Biochemist: What is the starting design, and how does it sit? It is an antibody Fv against a PqqD family protein from an unclassified Bacteroidota, possibly a single domain of that protein.

Target: MDKKYVRKKELLSSRMDNEIVMMHPESGKYFALNPVASRIWDLLETPHNLNELIEKLLKEFDVSEETCCKEVSAFLKEMSEKKLVVISEQG

Starting Fv: VH: QVQLQQSGAELVKPGASVKLSCTPSGFTITTSYMQWVKQRPEQGLEWIGRIFPGNGSTKYDPKFQGKATITADTSSNTAYLQLSSLTSEDTAVYYCASLYYFTILAEILEYWGQGTTVTVSS VL: DIEMTQSPSSLGVSVGEKVTMSCKSSQNIPNFFGVVYPLAWYQQKPGQSPKLLIYWLFFHESGVPDRFTGTGSGTDFTLTISSVKAEDLAVYYCQQYSGGLYTFGAGTKLELK

The two are predicted to dock like this:
Amino acid sequence: MDKKYVRKKELLSSRMDNEIVMMHPESGKYFALNPVASRIWDLLETPHNLNELIEKLLKEFDVSEETCCKEVSAFLKEMSEKKLVVISEQG
Amino acid sequence: QVQLQQSGAELVKPGASVKLSCTPSGFTITTSYMQWVKQRPEQGLEWIGRIFPGNGSTKYDPKFQGKATITADTSSNTAYLQLSSLTSEDTAVYYCASLYYFTILAEILEYWGQGTTVTVSS
Amino acid sequence: DIEMTQSPSSLGVSVGEKVTMSCKSSQNIPNFFGVVYPLAWYQQKPGQSPKLLIYWLFFHESGVPDRFTGTGSGTDFTLTISSVKAEDLAVYYCQQYSGGLYTFGAGTKLELK
Repeated sequence: MDKKYVRKKELLSSRMDNEIVMMHPESGKYFALNPVASRIWDLLETPHNLNELIEKLLKEFDVSEETCCKEVSAFLKEMSEKKLVVISEQG
Repeated sequence: QVQLQQSGAELVKPGASVKLSCTPSGFTITTSYMQWVKQRPEQGLEWIGRIFPGNGSTKYDPKFQGKATITADTSSNTAYLQLSSLTSEDTAVYYCASLYYFTILAEILEYWGQGTTVTVSS
Repeated sequence: DIEMTQSPSSLGVSVGEKVTMSCKSSQNIPNFFGVVYPLAWYQQKPGQSPKLLIYWLFFHESGVPDRFTGTGSGTDFTLTISSVKAEDLAVYYCQQYSGGLYTFGAGTKLELK
């Protein structure tokens, strides 16, 4: 719970409806984020731990805490593996 | 295995309403778009509308505003299509479909139900 | 509202033939970076639900063979099958989904000659 996540800066992005489309600068590949993922991405402009993300998302989306935790954890894992989100060790 | 199970065939009278259901297995609908598509006999596909159950957002093709109401119940993991004031032109197969993705770098997954036949006859 | 017009309405082909089919929008479709268009292609075989083949103009859904290619820009879009197989005989629908509103074309039926 102390681990904080933050998005990489300087990604070329554009928004259509409630979704974000981005271009990965190193690969040149395009990707889209659904409305939940787009909201997590917006929040990660500043460092957040898992609990902070879940708390905010539960206020905005009609999901159970169990489902929210599962989906947020999966998002953070995928985005970290793709080097689009990094772990902040700010103490 | 992901499957979208749709409710059974409906035989209804003109002027009535009908409510169709679509229940996926293998995923939660809250992070998917759930959409409905109409196909009249021997005709093409007509998009009706969609819902994002996670925030309740809906959008409809203008031709179906006032005809169709799309809802979802996240506790039962089910999306619904209600059709009102039925006429013979509403006789069709109605498909539900889900579109699930987090990012385009991840696999996009789109699944379709088997379709529900609605027959409007006097 | 954007309308999608497909041509031809039907097309007779032989196995192994290269096939192209057209999808035109009534107005320019919003796009990202001039290249990523919210345009999809669907395949529907008789008695079956539609199947997504191509999304965002040129990306393949999982399991879609490389012989299917989507191209286009502006208002003019094309699905190409480089070498038709018997299993490709179906109706093909294009669809735009800009702004979260989806619009299908009327379809192109691909059938054996």

Structural biologist: Every structure and change in binding here is a computational prediction, not an observation. Numbering runs sequentially along each chain. The heavy-chain CDR-H3 loop lies against the target's strand around Phe31 and its helix bearing Glu71, Phe75 and Glu78. CDR-H1 and CDR-H2 reach target Glu19, Pro35 and Asp62, while the light-chain CDR-L1 covers a sheet surface including Met16, Val21 and Tyr30.

Biochemist: The opening round pairs heavy-chain Thr31→Asn with Thr103→Glu. What happens?

Structural biologist: The pair ranks about the same as the start, which remains the baseline. Asn31 hydrogen-bonds to target Asn34 and Glu71, which threonine only grazed. But Glu103 replaces a hydrogen bond to target Glu78 with a close approach of like charges. A gain and a loss may be cancelling.

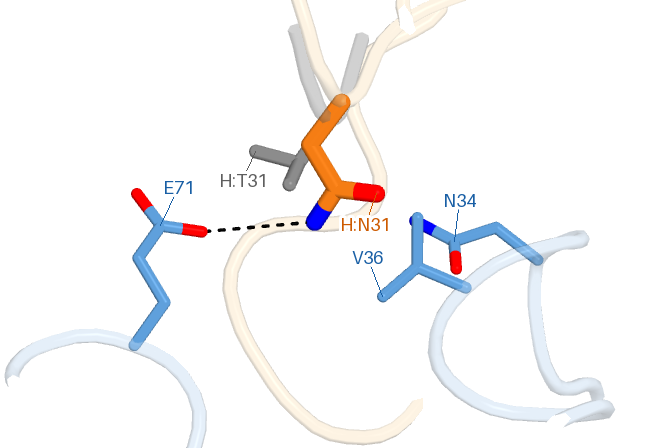
Heavy-chain Thr31→Asn beside target Asn34, Val36 and Glu71, with the old side chain gray, the new one orange and target residues blue. Here and below, any dashes link polar atoms that lie close in one sampled model; the text follows the consensus of the predictions, so the two can differ.

Biochemist: And heavy-chain Ala106→Asn?

Structural biologist: It is predicted to be harmless, with no advantage, so it is not kept. Alanine brushes target Lys82, and asparagine merely brushes Lys29, Tyr30 and Phe31. A new hydrogen bond from heavy-chain Tyr100 to target Glu71 brings no net benefit.

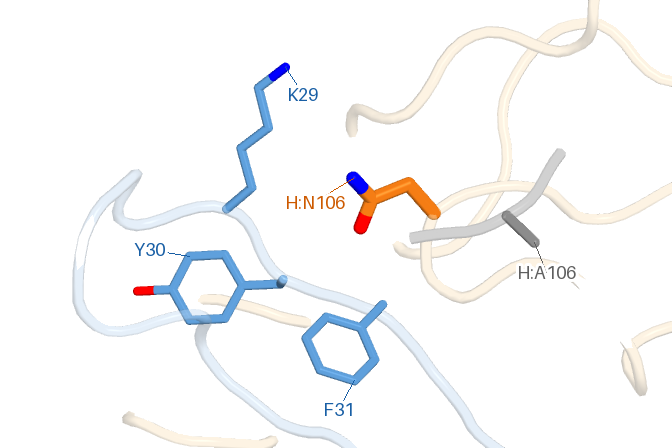
Heavy-chain Ala106→Asn near target Lys29, Tyr30 and Phe31, with the old binder laid onto the new pose.

Biochemist: What about heavy-chain Phe52→Ser together with Phe102→His?

Structural biologist: That ranks worse and is dropped. In the baseline, Phe52 rests on target Pro35 and Val36, and Phe102 on Ala37, Glu71 and Phe75. The variant cannot be placed reliably. Making both sites more polar plausibly sacrifices hydrophobic packing, but I cannot divide the blame.

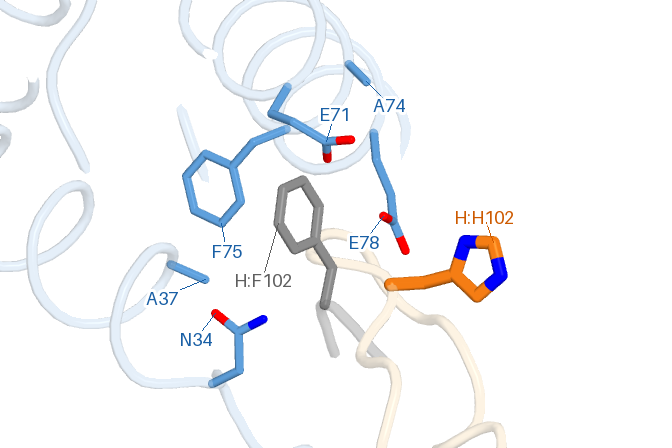
Heavy-chain Phe102→His near target Ala37, Glu71 and Phe75, with the variant laid onto the earlier design's pose.

Biochemist: How do heavy-chain Thr103→Met and Ile104→Thr fare?

Structural biologist: Together they are predicted to stabilize the complex, and both enter the baseline. Position 103 gives up its hydrogen bond to target Glu78, and methionine nestles among Leu33, Phe75, Glu78 and Met79. Position 104 trades packing on target Phe31 for a backbone-to-backbone hydrogen bond with Ala32. A flexible, nonpolar chain suits that mostly greasy pocket, though either mutation could supply the gain.

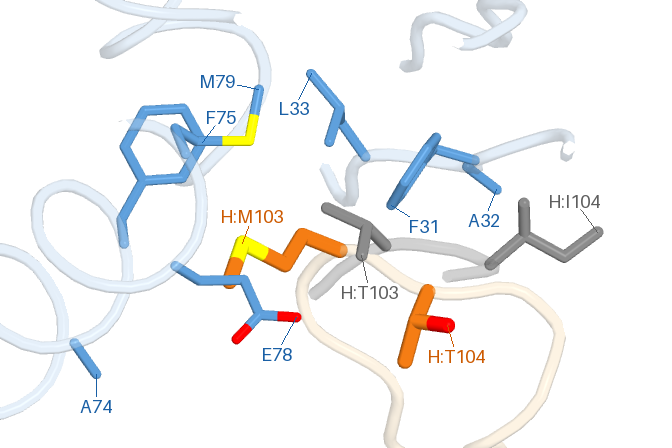
Heavy-chain Thr103→Met and Ile104→Thr with target Ala32, Leu33, Phe75, Glu78 and Met79.

Biochemist: Next is heavy-chain Phe102→Leu.

Structural biologist: The ranking hardly moves, so phenylalanine stays. The ring contacts target Val36, Ala37, Ile40, Glu71 and Phe75, and its backbone bonds to Asn34. Leucine lacks that bond and covers Ala37, Ala74 and Phe75, while heavy-chain Met103 slips off target Phe75. Apparently a smaller hydrophobe can suffice here.

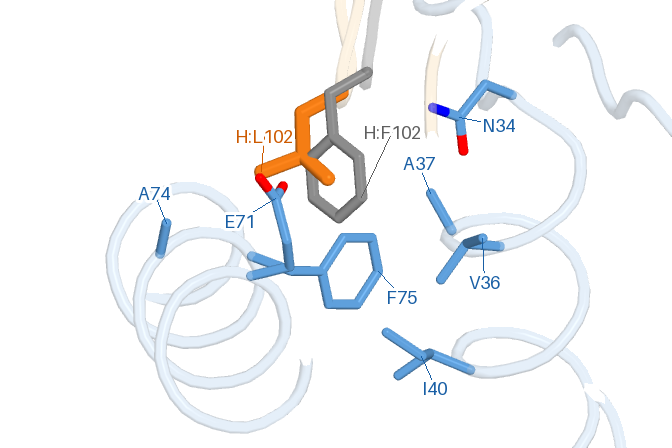
Heavy-chain Phe102→Leu among target Ala37, Ile40, Ala74 and Phe75.

Biochemist: What does heavy-chain Gly54→Lys do?

Structural biologist: It ranks far worse and is discarded. Glycine forms a backbone-to-backbone hydrogen bond with target Asp62, and the lysine variant has no trustworthy pose. Lysine beside an aspartate may sound attractive, but this close approach probably needs glycine's small size or its unusual backbone angles.

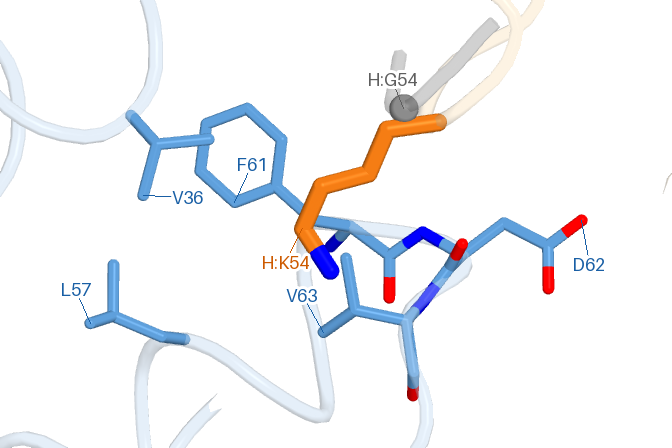
Heavy-chain Gly54→Lys near target Phe61, Asp62 and Val63, with the variant laid onto the earlier design's pose.

Biochemist: In the same loop, heavy-chain Asn55→His with Ser57→Pro?

Structural biologist: The combination is predicted to be harmful, and neither is kept. Asn55 lies against target Phe61, and Ser57 just reaches Asn18. The new arrangement is too uncertain to read. Proline might distort the loop, but histidine could equally be responsible.

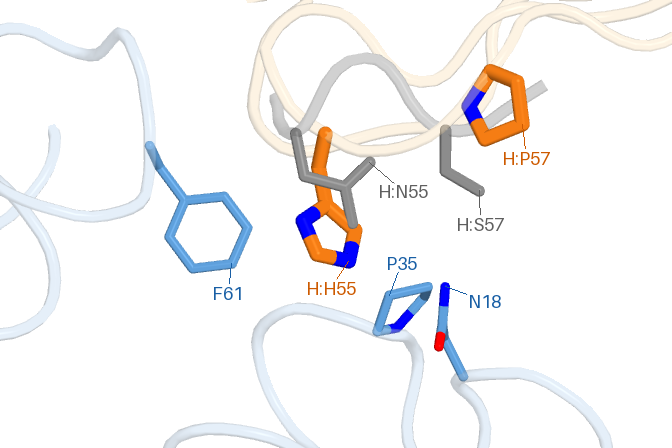
Heavy-chain Asn55→His and Ser57→Pro near target Asn18, Pro35 and Phe61.

Biochemist: And heavy-chain Asn55→Leu by itself?

Structural biologist: It ranks level with the baseline, which keeps asparagine. Leucine retains the contact with target Phe61 and adds Pro35. Those are suitable nonpolar neighbours, yet touching more surface earns nothing here.

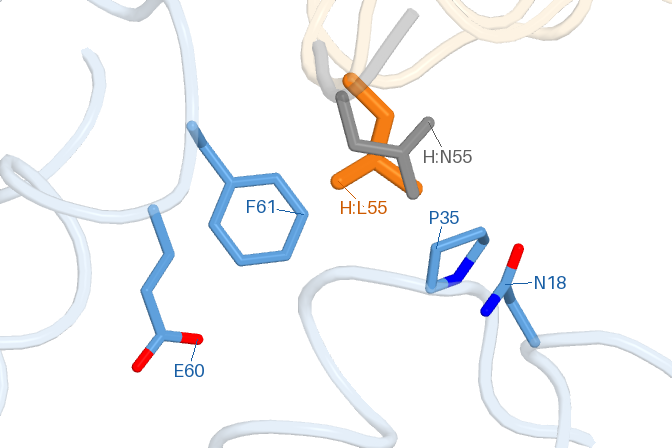
Heavy-chain Asn55→Leu beside target Pro35 and Phe61.

Biochemist: How about heavy-chain Thr31→Phe?

Structural biologist: This is predicted to be helpful and joins the baseline. Threonine by now hydrogen-bonds to target Glu71. Phenylalanine instead packs against Val36, Phe61, Val63 and Glu71, with a backbone hydrogen bond to Asn34. Covering that largely hydrophobic patch seems to outweigh both the lost polar bond and heavy-chain Phe52's departure from target Val36.

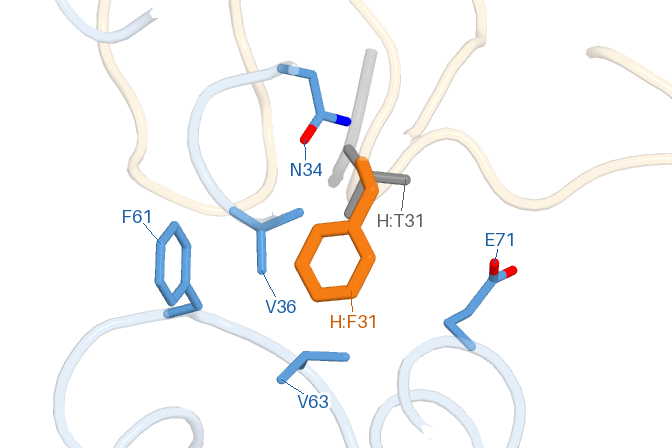
Heavy-chain Thr31→Phe among target Asn34, Val36, Phe61, Val63 and Glu71.

Biochemist: What comes of light-chain Phe33→Leu?

Structural biologist: It ranks far better and is carried forward. Phenylalanine spreads over target Leu12, Ser13, Val21, Met22, Met23 and Tyr30, whereas leucine only skims Leu12 and Tyr30. Elsewhere, light-chain Phe32 gains target Leu12, and heavy-chain Tyr101 and Ala106 gain Glu19 and Glu78, while some heavy-chain contacts with target Asn34 and Leu84 disappear. The contacts do not readily explain so large an effect. Perhaps removing a bulky ring lets the loop settle.

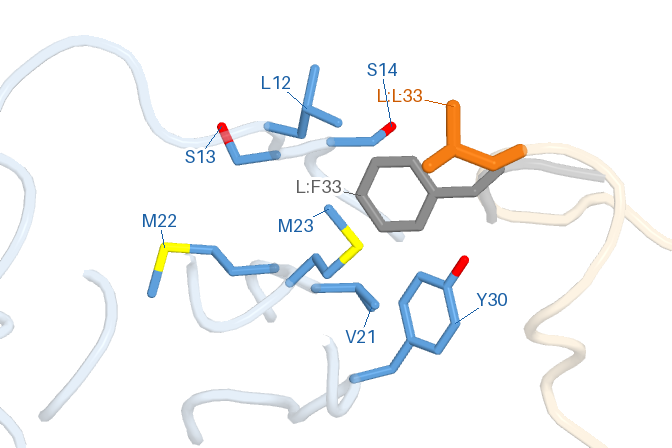
Light-chain Phe33→Leu near target Leu12, Val21, Met23 and Tyr30.

Biochemist: This round combines heavy-chain Met103→Thr and Thr104→Phe.

Structural biologist: They are predicted to destabilize the complex greatly, so the baseline stands. Thr103 makes no lasting contact where methionine lay against target Phe31, Leu33, Glu78, Met79 and Lys82. Phe104 keeps the backbone pairing with Ala32 and reaches Leu33 and Phe75, but lacks threonine's additional bond to Ala32. Heavy-chain Phe102 also loses target Asn34, Val36 and Ala37. Shifting the bulk along by a residue appears to unseat the loop.

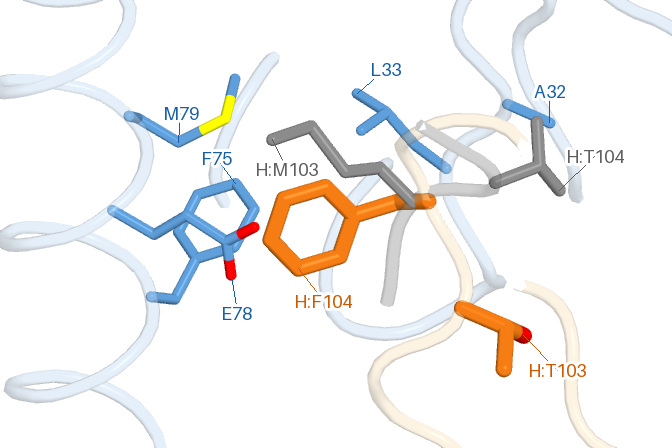
Heavy-chain Met103→Thr and Thr104→Phe near target Ala32, Leu33, Phe75 and Met79, with the old binder laid onto the new pose.

Biochemist: And light-chain Phe32→His?

Structural biologist: It ranks worse, and phenylalanine is retained. That ring lies across target Leu12, Ser13, Ser14, Val21, Met22 and Tyr30. Histidine hydrogen-bonds to Ser14 and touches Met16 but abandons most of the patch, and light-chain Pro38 loses target Met16. The new bond probably cannot repay the lost nonpolar coverage.

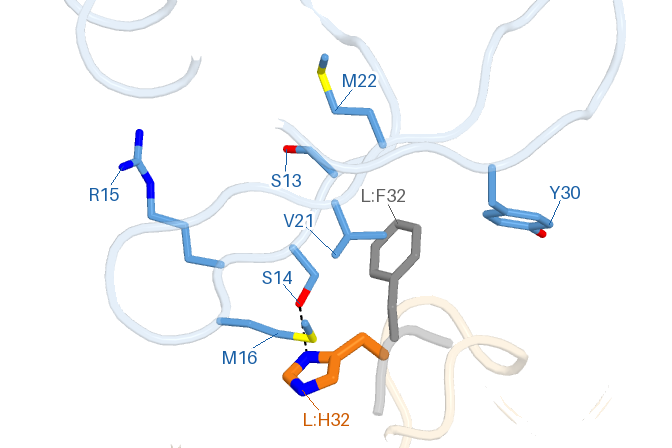
Light-chain Phe32→His beside target Ser14, Met16, Val21 and Tyr30.

Biochemist: What about light-chain Pro38→Gly?

Structural biologist: That is predicted to be harmful and is left out. Proline leans on target Met16, and glycine holds nothing steadily. Distant contacts shift too, including the loss of the salt bridge from heavy-chain Lys59 to target Asp17. Proline may provide rigidity as well as packing.

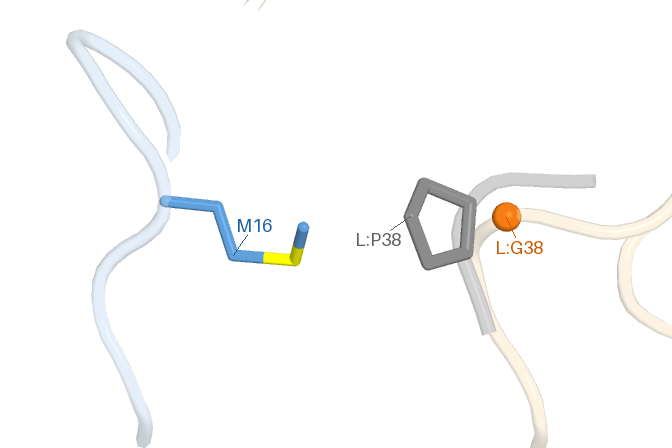
Light-chain Pro38→Gly next to target Met16.

Biochemist: How does heavy-chain Tyr33→Phe compare?

Structural biologist: Worse is how it ranks, so tyrosine remains. Both rings pack on target Glu19 and Pro35, but only tyrosine hydrogen-bonds to Glu19. Since the mutation removes just the hydroxyl, that bond is the likely difference.

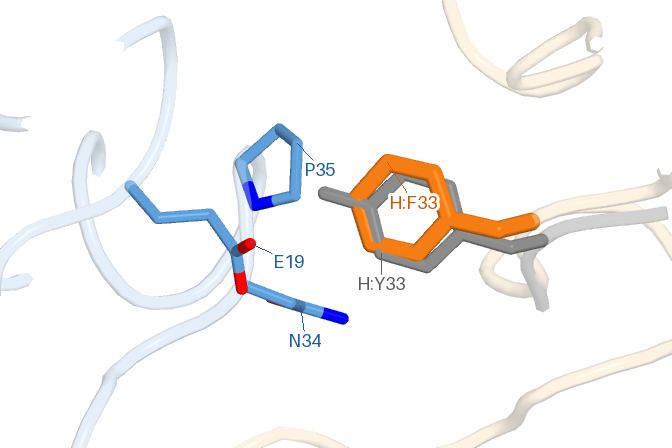
Heavy-chain Tyr33→Phe beside target Glu19 and Pro35.

Biochemist: And heavy-chain Phe102→Tyr?

Structural biologist: It is predicted to be very harmful and is not adopted. Phenylalanine bonds to target Asn34 through the backbone and packs against Val36, Ala37, Glu71 and Phe75. Tyrosine scarcely reaches Asn34, and heavy-chain Met103 loses target Phe31, Leu33 and Met79. Given that leucine is tolerated, I infer a snug nonpolar site with no room or partner for a hydroxyl.

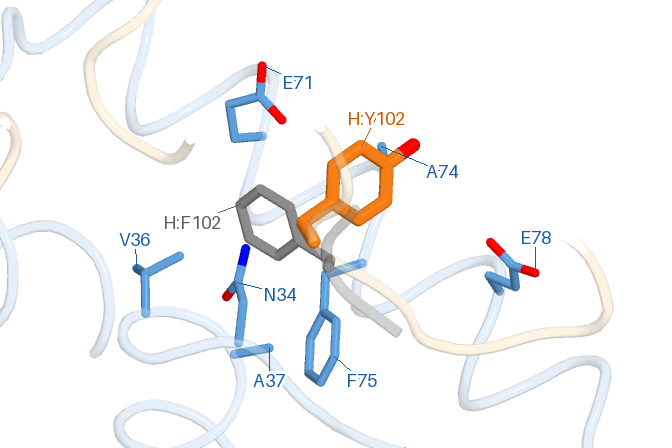
Heavy-chain Phe102→Tyr near target Asn34, Ala37, Glu71 and Phe75.

Biochemist: What happens with heavy-chain Ala106→Ser plus light-chain Pro30→Phe?

Structural biologist: The pair ranks better and becomes part of the baseline. Serine turns alanine's packing against target Glu78 into a hydrogen bond. Phenylalanine extends over target Ser14, Arg15, Met16 and Val21, where proline only grazed Met16. Heavy-chain Met103 also regains target Leu84. A hydroxyl suits the carboxylate and a ring suits the sheet, but their contributions cannot be separated.

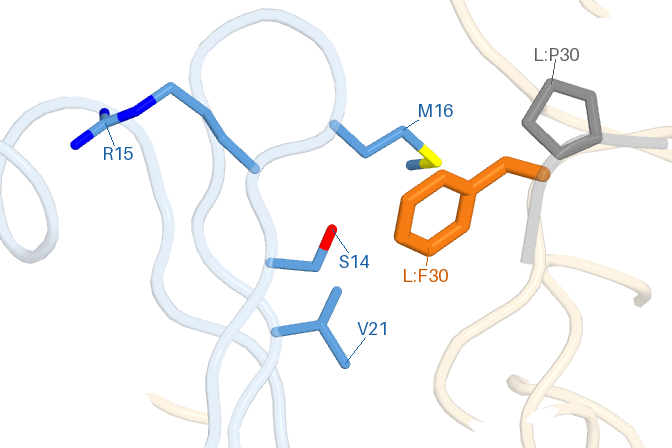
Light-chain Pro30→Phe against target Ser14, Arg15, Met16 and Val21.

Biochemist: And heavy-chain Ser57→Asn?

Structural biologist: It is predicted to be harmless but no help, so serine stays. Either residue makes only glancing contact with target Asn18, which suggests that a modest polar swap matters little at this edge.

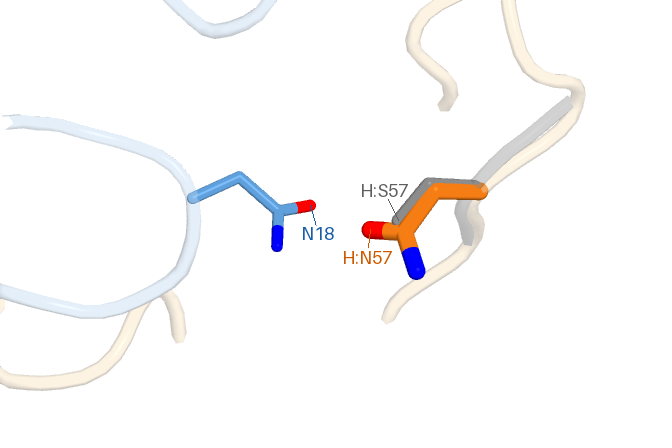
Heavy-chain Ser57→Asn near target Asn18.

Biochemist: What about heavy-chain Phe102→Leu with light-chain Phe32→Val?

Structural biologist: They are predicted to destabilize the complex and are set aside. Leu102 keeps the backbone bond to target Asn34 and touches Ala74 and Phe75, but loses Val36, Ala37 and Glu71. Val32 retains only target Val21 and Tyr30 from the ring's broad footprint, and heavy-chain Met103 loses target Phe75 and Leu84. I suspect the valine, since leucine alone is neutral, though that comparison uses an earlier baseline.

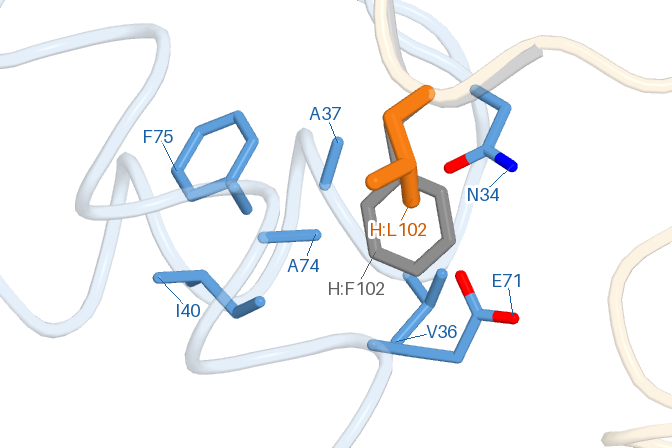
Heavy-chain Phe102→Leu among target Asn34, Ala37, Ala74 and Phe75.

Biochemist: Which design is best overall?

Structural biologist: The one carrying heavy-chain Thr31→Phe, Thr103→Met, Ile104→Thr and Ala106→Ser, with light-chain Pro30→Phe and Phe33→Leu. It ranks far better than the start, and its predicted interface is confident.

Final Fv: VH: QVQLQQSGAELVKPGASVKLSCTPSGFTITFSYMQWVKQRPEQGLEWIGRIFPGNGSTKYDPKFQGKATITADTSSNTAYLQLSSLTSEDTAVYYCASLYYFMTLSEILEYWGQGTTVTVSS VL: DIEMTQSPSSLGVSVGEKVTMSCKSSQNIFNFLGVVYPLAWYQQKPGQSPKLLIYWLFFHESGVPDRFTGTGSGTDFTLTISSVKAEDLAVYYCQQYSGGLYTFGAGTKLELK

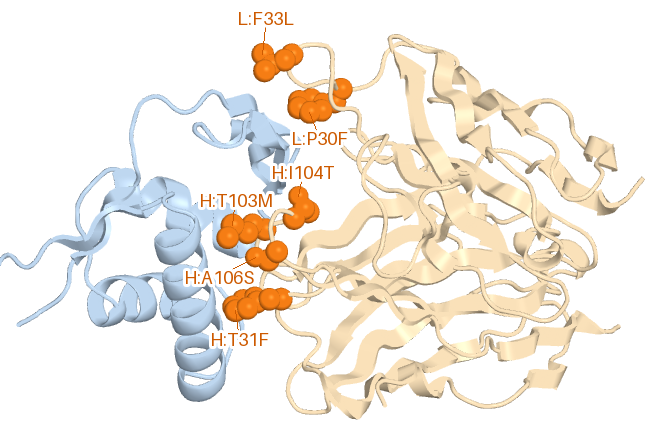
The whole final complex, with the target pale blue, the binder pale orange and side chains that differ from the start as orange spheres.

Biochemist: So what does this target want from a binder?

Structural biologist: The predictions favor hydrophobic side chains fitted to distinct patches. In the heavy chain, that means Phe31 against target Val36, Phe61 and Val63, phenylalanine or possibly leucine at 102 against target Phe75, and Met103 reaching between target Leu33 and Met79. In the light chain, they favor Phe30 and Phe32 over the sheet around target Val21, Pro38 on target Met16, and leucine over phenylalanine at 33.

The favored polar contacts come from the heavy chain: Tyr33 to target Glu19, Gly54's backbone to target Asp62, Thr104 to target Ala32 and Ser106 to target Glu78. Support for Met103, Thr104, Ser106 and light-chain Phe30 comes only from paired mutations.

The predictions argue against lysine at heavy-chain 54, adding a hydroxyl at 102 or removing it at 33, and shifting bulk from 103 to 104. In the light chain, they discourage glycine at 38 and a smaller or more polar residue at 32.